# Mutating a minibinder against an Ignisphaera GINS protein

The starting design is a 72-residue minibinder, modelled against a DNA replication complex GINS family protein from Ignisphaera.

Target sequence: MEFDILNLIYALSPVKVMVLKSTPYIPTLRASLQKGSEERIPRLYAQILEELGYVEILDKLPSPQELTKLRFSHIQQRSSLMKLDDYFYISVSGMVAKLEEKARKETDIMLLKVVERAKEDFSEVYNIRISNIFRAIQFRSLDTISKFLTLEERTLATLLYQLLESWLRRYTLVR

Starting design: MIKIKFTNSDENLKYYKDLGLKYDSFKKSKDEIEVIFIVKNSKEAIRIMRKVLLALMIEAQADLEIIIFINN

In silico complex, binder last:
């Protein structure tokens, strides 16, 4: 399904890393990574190498504080969209899941409160953005906001637009 | 669908077999082993690729190829 594939594309997308220890030759990358260099390698590879101590991933996930700022910005300008990273939804979901796992494992009550606030801020952001997407679909103005949408949002908007047009064509005789 | 290919050697096969992955097709030739996984979603695809990459790419340092086929 089209949403499902976005997770795979994200996992295979290049991410910037700092090489902490030189690696041996890695046939699937057709390269050896040298200590001290910055490289761009698929995220899945980077995550494995980071767990083993060879690299540090430099492209940061959104923070809970960044979500709070985004919530504030969206509330101030509800009817307009600001551009977000193409993998915003996948990356925020990953950040929240990672922090929640850590908080429960370490029984960190303060971190759990941070996680719950992040979930609330995230939902306020995406509810505002979804409302704008629905409005654009309803008034057939999707192309005017497309450049501000993330990849997940453009995928959603396209599918919703197609579904609505099919339903209208079938039941309202709009041609 | 995920198709993986790696050189047919006793070492590579040992690293692969230790993973205990449930496959849908396994083809062994003189020079190459080909394994096919039919997966239900991207989460399962990523899980399999992660395990295969760790065992064959990192530990065995095999000449590994991964091919992804996407059906809508």
């Amino acid at each position: 399904m089209e949403f499902d594939i976005l997770n795979l594309i994200y996992a295979l997308s290049p991410v910037k890393v700092m090489v902490l220890k030189s690696t041996p030759y890695i046939p699937t990358l057709r390269a050896s990574l040298q200590k001290g260099s910055e490289e761009r390698i698929p995220r899945l590879y980077a995550q494995i190498l980071e767990e083993l101590g060879y690299v540090e991933i430099l492209d940061k996930l959104p923070s809970p504080q960044e979500l709070t700022k985004l919530r504030f910005s969206h509330i101030q300008q509800r009817s307009s969209l600001m551009k977000l990273d193409d993998y915003f939804y996948i990356s925020v979901s990953g950040m929240v899941a990672k922090l929640e796992e850590k908080a429960r494992k370490e029984t960190d009550i303060m971190l759990l409160k941070v996680v719950e606030r992040a979930k609330e801020d995230f939902s306020e952001v995406y509810n505002i953005r979804i409302s704008n997407i629905f409005r654009a679909i309803q008034f057939r103005s999707l192309d005017t906001i497309s450049k501000f949408l993330t990849l997940e949002e453009r995928t959603l908007a396209t599918l919703l637009y197609q579904l609505l047009e099919s339903w209208l064509r079938r039941y309202t005789l709009v041609r | 669908m995920i198709k993986i290919k790696f050189t047919n050697s006793d070492e590579n096969l040992k690293y692969y077999k230790d993973l205990g992955l449930k496959y849908d097709s396994f083809k062994k030739s003189k020079d190459e082993i080909e394994v096919i996984f039919i997966v239900k979603n991207s989460k399962e695809a990523i899980r399999i690729m992660r395990k295969v990459l760790l065992a064959l790419m990192i530990e065995a340092q095999a000449d590994l190829e991964i091919i992804i086929f996407i059906n809508n």

The binder's second helix lies across a largely hydrophobic, helical surface. Its Ser42 hydrogen-bonds to target Asp4, its Arg50 forms a salt bridge with target Glu51, and its Ile46, Met49 and Leu53 pack among target Leu8, Ala11, Leu44, Tyr45 and Ile48. The following loop and fourth strand add further packing.

All structures and binding outcomes here are computed, not measured. Each step mutates the working design, the best so far, which changes only when a variant beats it.

## Step 1

Problem: Is mutating aspartate 10 to lysine likely to gain or lose affinity?

Solution: A large gain is predicted. Neither side chain at this loop position keeps a steady target contact, so the cause is unclear. Elsewhere, binder Ile2, Leu54 and Met57 gain packing on target Leu8, Leu52 and Leu49, respectively, suggesting an indirect change in fit. Lys10 joins the working design.

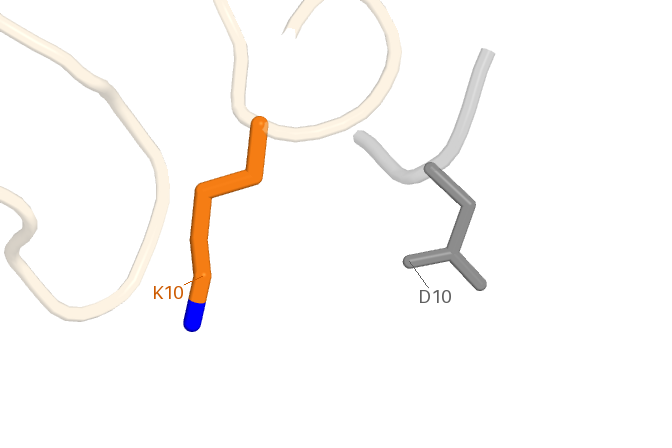
Aspartate 10 to lysine, with the old binder overlaid on the new pose, the old side chain gray, the new orange, and no target residue (blue in these close-ups) near enough to draw. Only one of the repeated predictions is pictured each time, with dashes for its possible hydrogen bonds; the discussion ignores those that don't recur across predictions.

## Step 2

Problem: How is binding affected by mutating alanine 62 to serine?

Solution: Hardly at all, in the model. Both small loop residues only graze target Pro27, and the added hydroxyl finds no partner on the target. Ala62 stays.

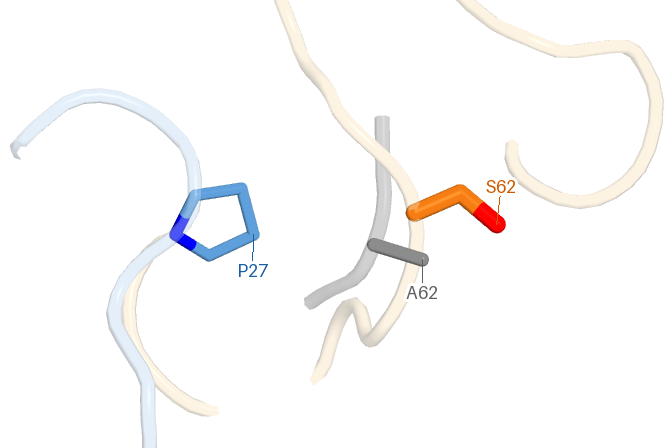
Alanine 62 to serine, beside target Pro27.

## Step 3

Problem: Suppose isoleucine 68 is mutated to valine. Is that an upgrade?

Solution: No, a predicted downgrade. On the fourth strand, isoleucine brushes target Leu8 and Leu12, while valine packs on Leu12. Despite some new packing elsewhere, the contacts gained in step 1 disappear, so the shorter side chain may shift the binder's seating.

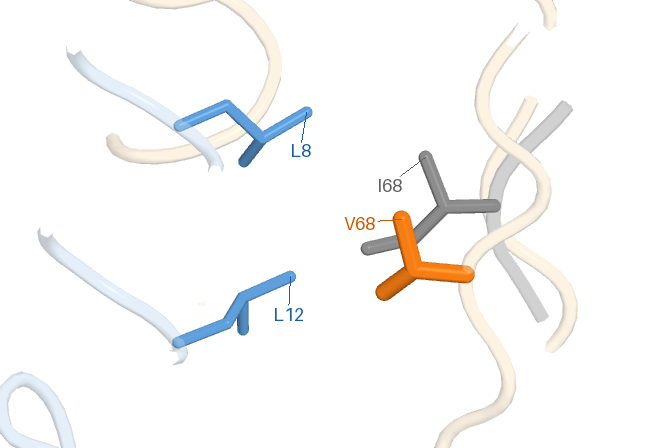
Isoleucine 68 to valine, with target Leu8 and Leu12.

## Step 4

Problem: Does mutating asparagine 41 to leucine undermine the working design?

Solution: Yes, predicted binding falls sharply. Either loop residue makes only glancing contact with target Asp4, which explains little, but the packing gained in step 1 is lost. Asparagine often caps the start of a helix, and here it may help position neighbouring binder Ser42.

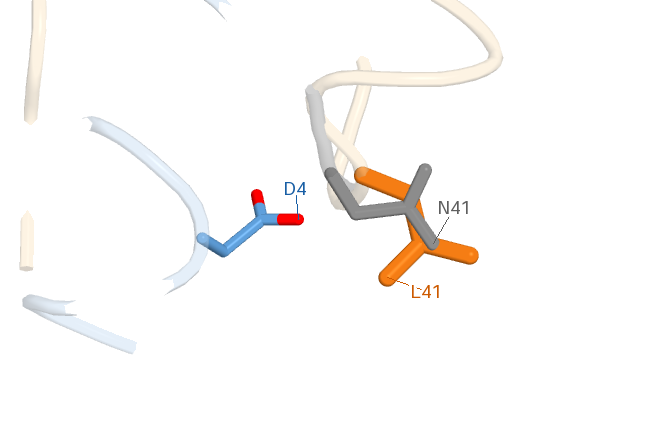
Asparagine 41 to leucine, near target Asp4.

## Step 5

Problem: State whether mutating aspartate 63 to proline is favourable or unfavourable for binding.

Solution: Favourable, by prediction. Aspartate skims target Pro27, and proline skims both Pro27 and Thr28. Binder Ala62 and Leu64 now pack on Pro27, and binder Leu54 on target Ile48. Binder Leu53 and Leu64 let go of target Leu44 and Thr28, respectively. Proline's restricted backbone may hold the loop in a useful shape. Pro63 joins Lys10 in the working design.

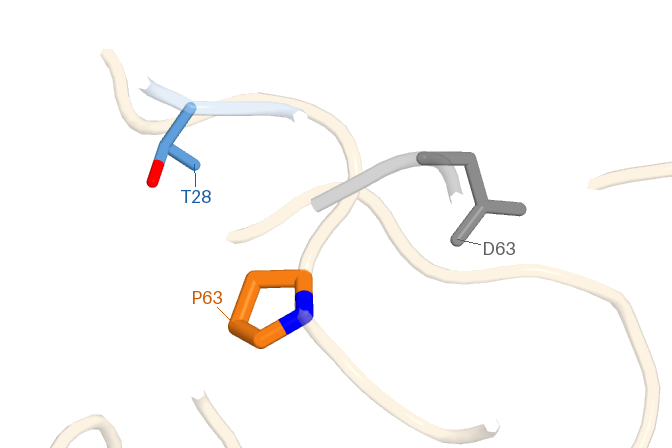
Aspartate 63 to proline, near target Thr28, with the old binder overlaid on the new pose.

## Step 6

Problem: Assess whether mutating proline 63 to phenylalanine is likely to gain or lose affinity.

Solution: It is predicted to lose affinity. The aromatic ring packs on target Pro27, Thr28 and Arg30, where proline makes little contact. However, binder Ile2 leaves target Leu8, and binder Leu54 leaves target Ile48 and Leu52. Loop shape seems to matter more here than direct contact.

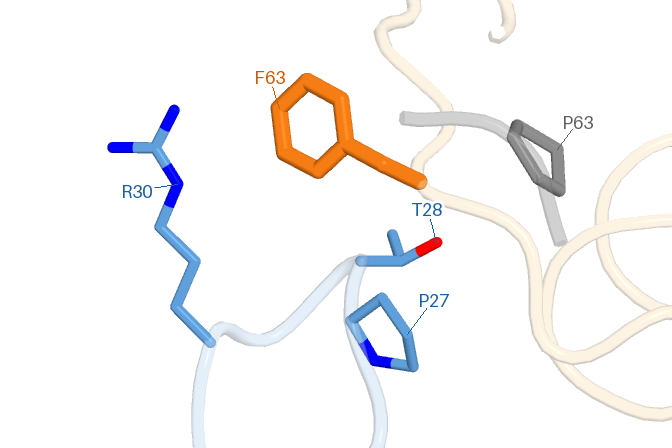
Proline 63 to phenylalanine, with target Pro27, Thr28 and Arg30 and the old binder overlaid on the new pose.

## Step 7

Problem: How is binding affected by mutating methionine 57 to aspartate?

Solution: Negatively, the model suggests. Methionine reaches from the loop into target Ile26, Tyr45, Ile48 and Leu49. Aspartate instead hydrogen-bonds to the side chain and backbone of target Thr28. Those bonds apparently cannot compensate for vacating a hydrophobic pocket.

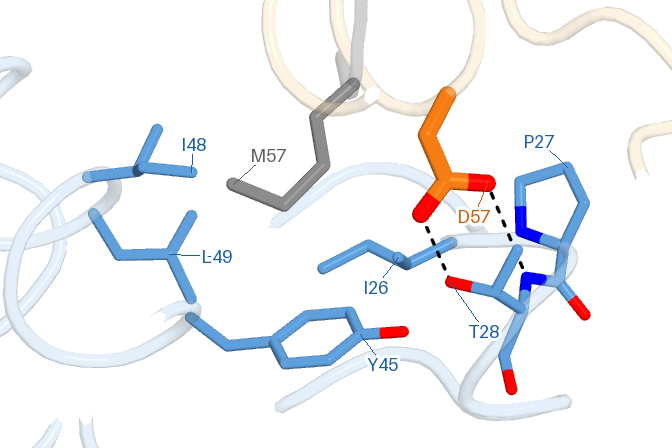
Methionine 57 to aspartate, among target Ile26, Pro27, Thr28, Tyr45, Ile48 and Leu49.

## Step 8

Problem: Would swapping arginine 50 to methionine be an upgrade?

Solution: No, a major predicted downgrade. Arginine on the second helix pairs with target Glu51, which uncharged methionine cannot do. The variant has no reliable modelled pose, so its contacts are unknown, but losing the salt bridge is a plausible cause.

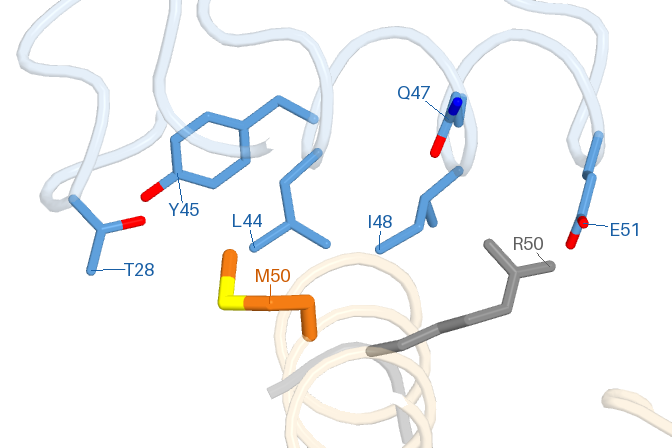
Arginine 50 to methionine, with target Thr28, Leu44, Tyr45, Gln47, Ile48 and Glu51.

## Step 9

Problem: Does mutating isoleucine 46 to tyrosine undermine the working design?

Solution: Yes, weaker binding is expected. Isoleucine on the second helix packs on target Leu8 and Ala11. Tyrosine keeps Ala11, reaches target Leu44 and hydrogen-bonds to target Gln47, but gives up Leu8. A compact aliphatic side chain probably fits this patch better.

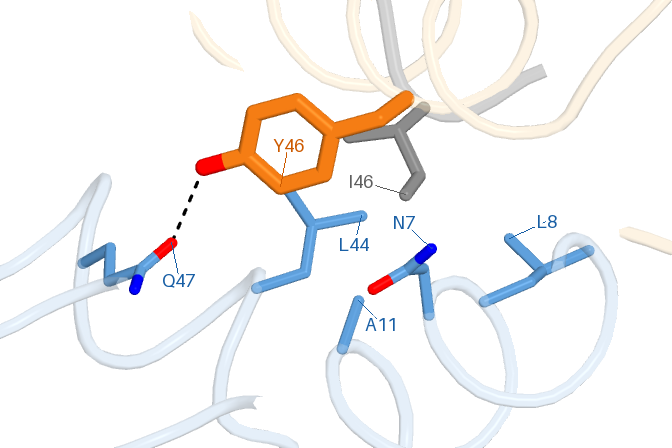
Isoleucine 46 to tyrosine, with target Asn7, Leu8, Ala11, Leu44 and Gln47.

## Step 10

Problem: Is mutating isoleucine 2 to valine favourable or unfavourable for binding?

Solution: Unfavourable, as modelled. Isoleucine on the first strand packs on target Leu8, while valine holds no lasting contact. One carbon fewer seems to leave it short of that leucine, and binder Ile68 packing there instead does not rescue the design.

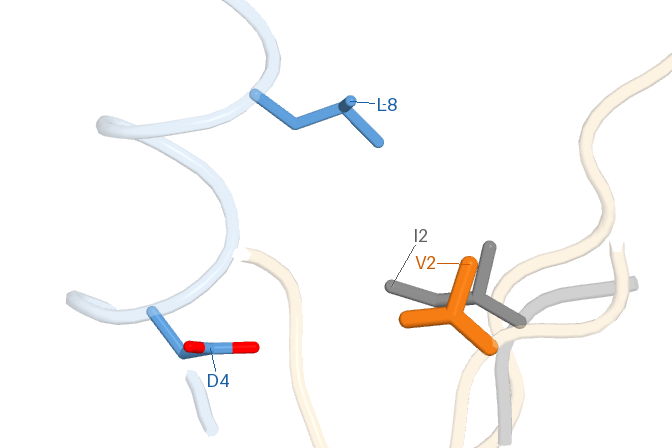
Isoleucine 2 to valine, with target Asp4 and Leu8.

## Step 11

Problem: Is mutating methionine 1 to tryptophan likely to gain or lose affinity?

Solution: A heavy loss is predicted. The binder's first residue only brushes the target's own Met1, yet with tryptophan the model cannot place the binder with confidence. So faint a contact does not explain the result.

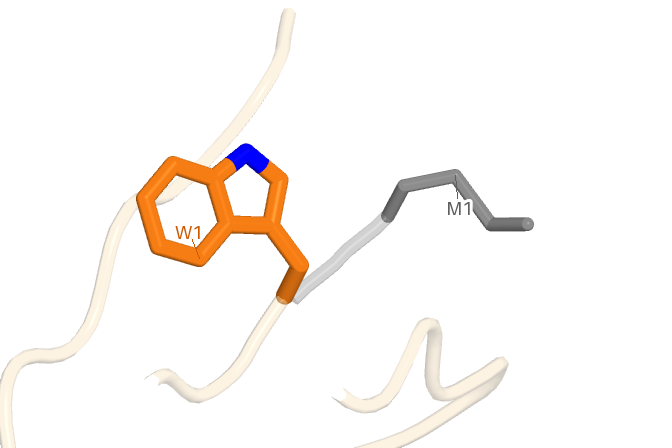
Methionine 1 to tryptophan, with the variant overlaid on the earlier pose and no target residue near enough to draw.

## Step 12

Problem: How is binding affected by mutating isoleucine 58 to valine?

Solution: Negatively, by prediction. This loop isoleucine packs on target Pro24, Ile26 and Tyr54. Valine keeps Pro24 and Tyr54 but misses Ile26, and binder Ala62 slips off target Pro27. The smaller residue probably underfills the site.

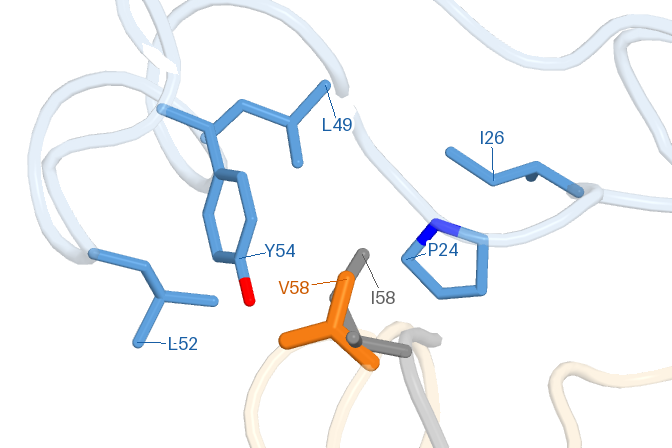
Isoleucine 58 to valine, among target Pro24, Ile26, Leu49, Leu52 and Tyr54.

## Step 13

Problem: Suppose arginine 50 is mutated to phenylalanine. Is that an upgrade?

Solution: No, a steep downgrade is expected. Phenylalanine cannot form the salt bridge with target Glu51, and again no dependable pose emerges. With both flexible and aromatic hydrophobic replacements faring badly, arginine's charge is probably what matters.

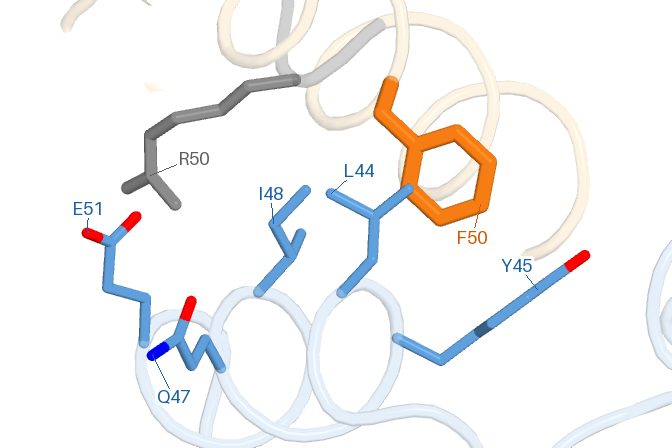
Arginine 50 to phenylalanine, with target Leu44, Tyr45, Gln47, Ile48 and Glu51.

## Step 14

Problem: Does mutating isoleucine 66 to arginine undermine the working design?

Solution: Yes, severely, in the model. Isoleucine on the fourth strand packs on target Thr28, whereas arginine finds no steady contact. Binder Ile58 also loses target Ile26 and Tyr54, and binder Ala62 loses target Pro27. The long, charged side chain may unsettle the neighbouring loop.

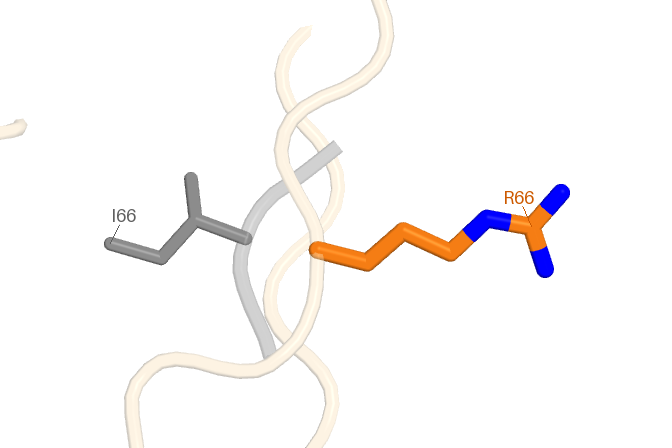
Isoleucine 66 to arginine, with the old binder overlaid on the new pose and no target residue near enough to draw.

## Step 15

Problem: State whether mutating isoleucine 2 to histidine is favourable or unfavourable for binding.

Solution: It is predicted to be unfavourable. Histidine trades packing on target Leu8 for a hydrogen bond to target Asp4, and the packing gained in step 5 also goes. As with valine, losing the reach to Leu8 appears costly.

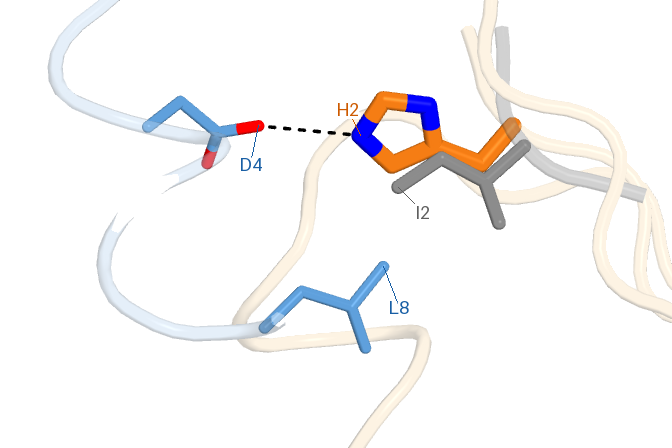
Isoleucine 2 to histidine, with target Asp4 and Leu8.

## The final design and what the target wants

The best design carries aspartate 10 to lysine and aspartate 63 to proline. It has a confidently modelled interface and is predicted to bind far better than the start.

Final design: MIKIKFTNSKENLKYYKDLGLKYDSFKKSKDEIEVIFIVKNSKEAIRIMRKVLLALMIEAQAPLEIIIFINN

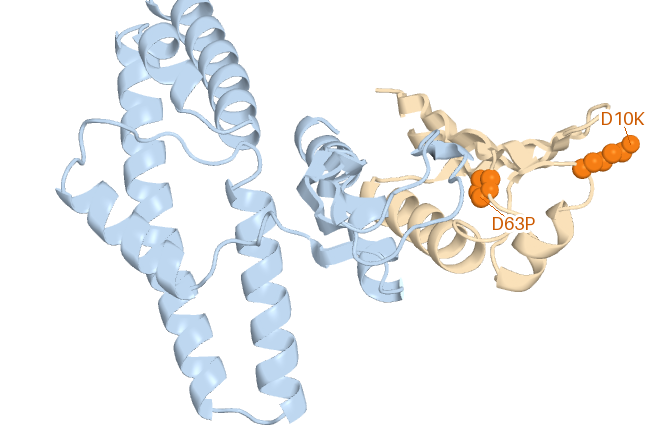
The final complex, with the target pale blue, the binder pale orange and the mutated side chains as orange spheres.

The predictions favor hydrophobic side chains that fit closely: binder Ile2 and Ile46 on target Leu8, Met57 in the pocket around target Tyr45, Ile58 against target Ile26, Ile66 on target Thr28, and Ile68 by target Leu12. They also favor binder Arg50 opposite target Glu51. Binder Ser42, bonded to target Asp4, and helix residues Met49, Leu53 and Leu54 also carry the modelled interface, though no mutation tests them.

Around the edges, the predictions favor Lys10 and Pro63 in the binder, probably for indirect reasons, and retaining its Met1 and Asn41. They argue against shortening the interface isoleucines, removing the charge at position 50, adding one at 57 or 66, and trading hydrophobic packing for new hydrogen bonds.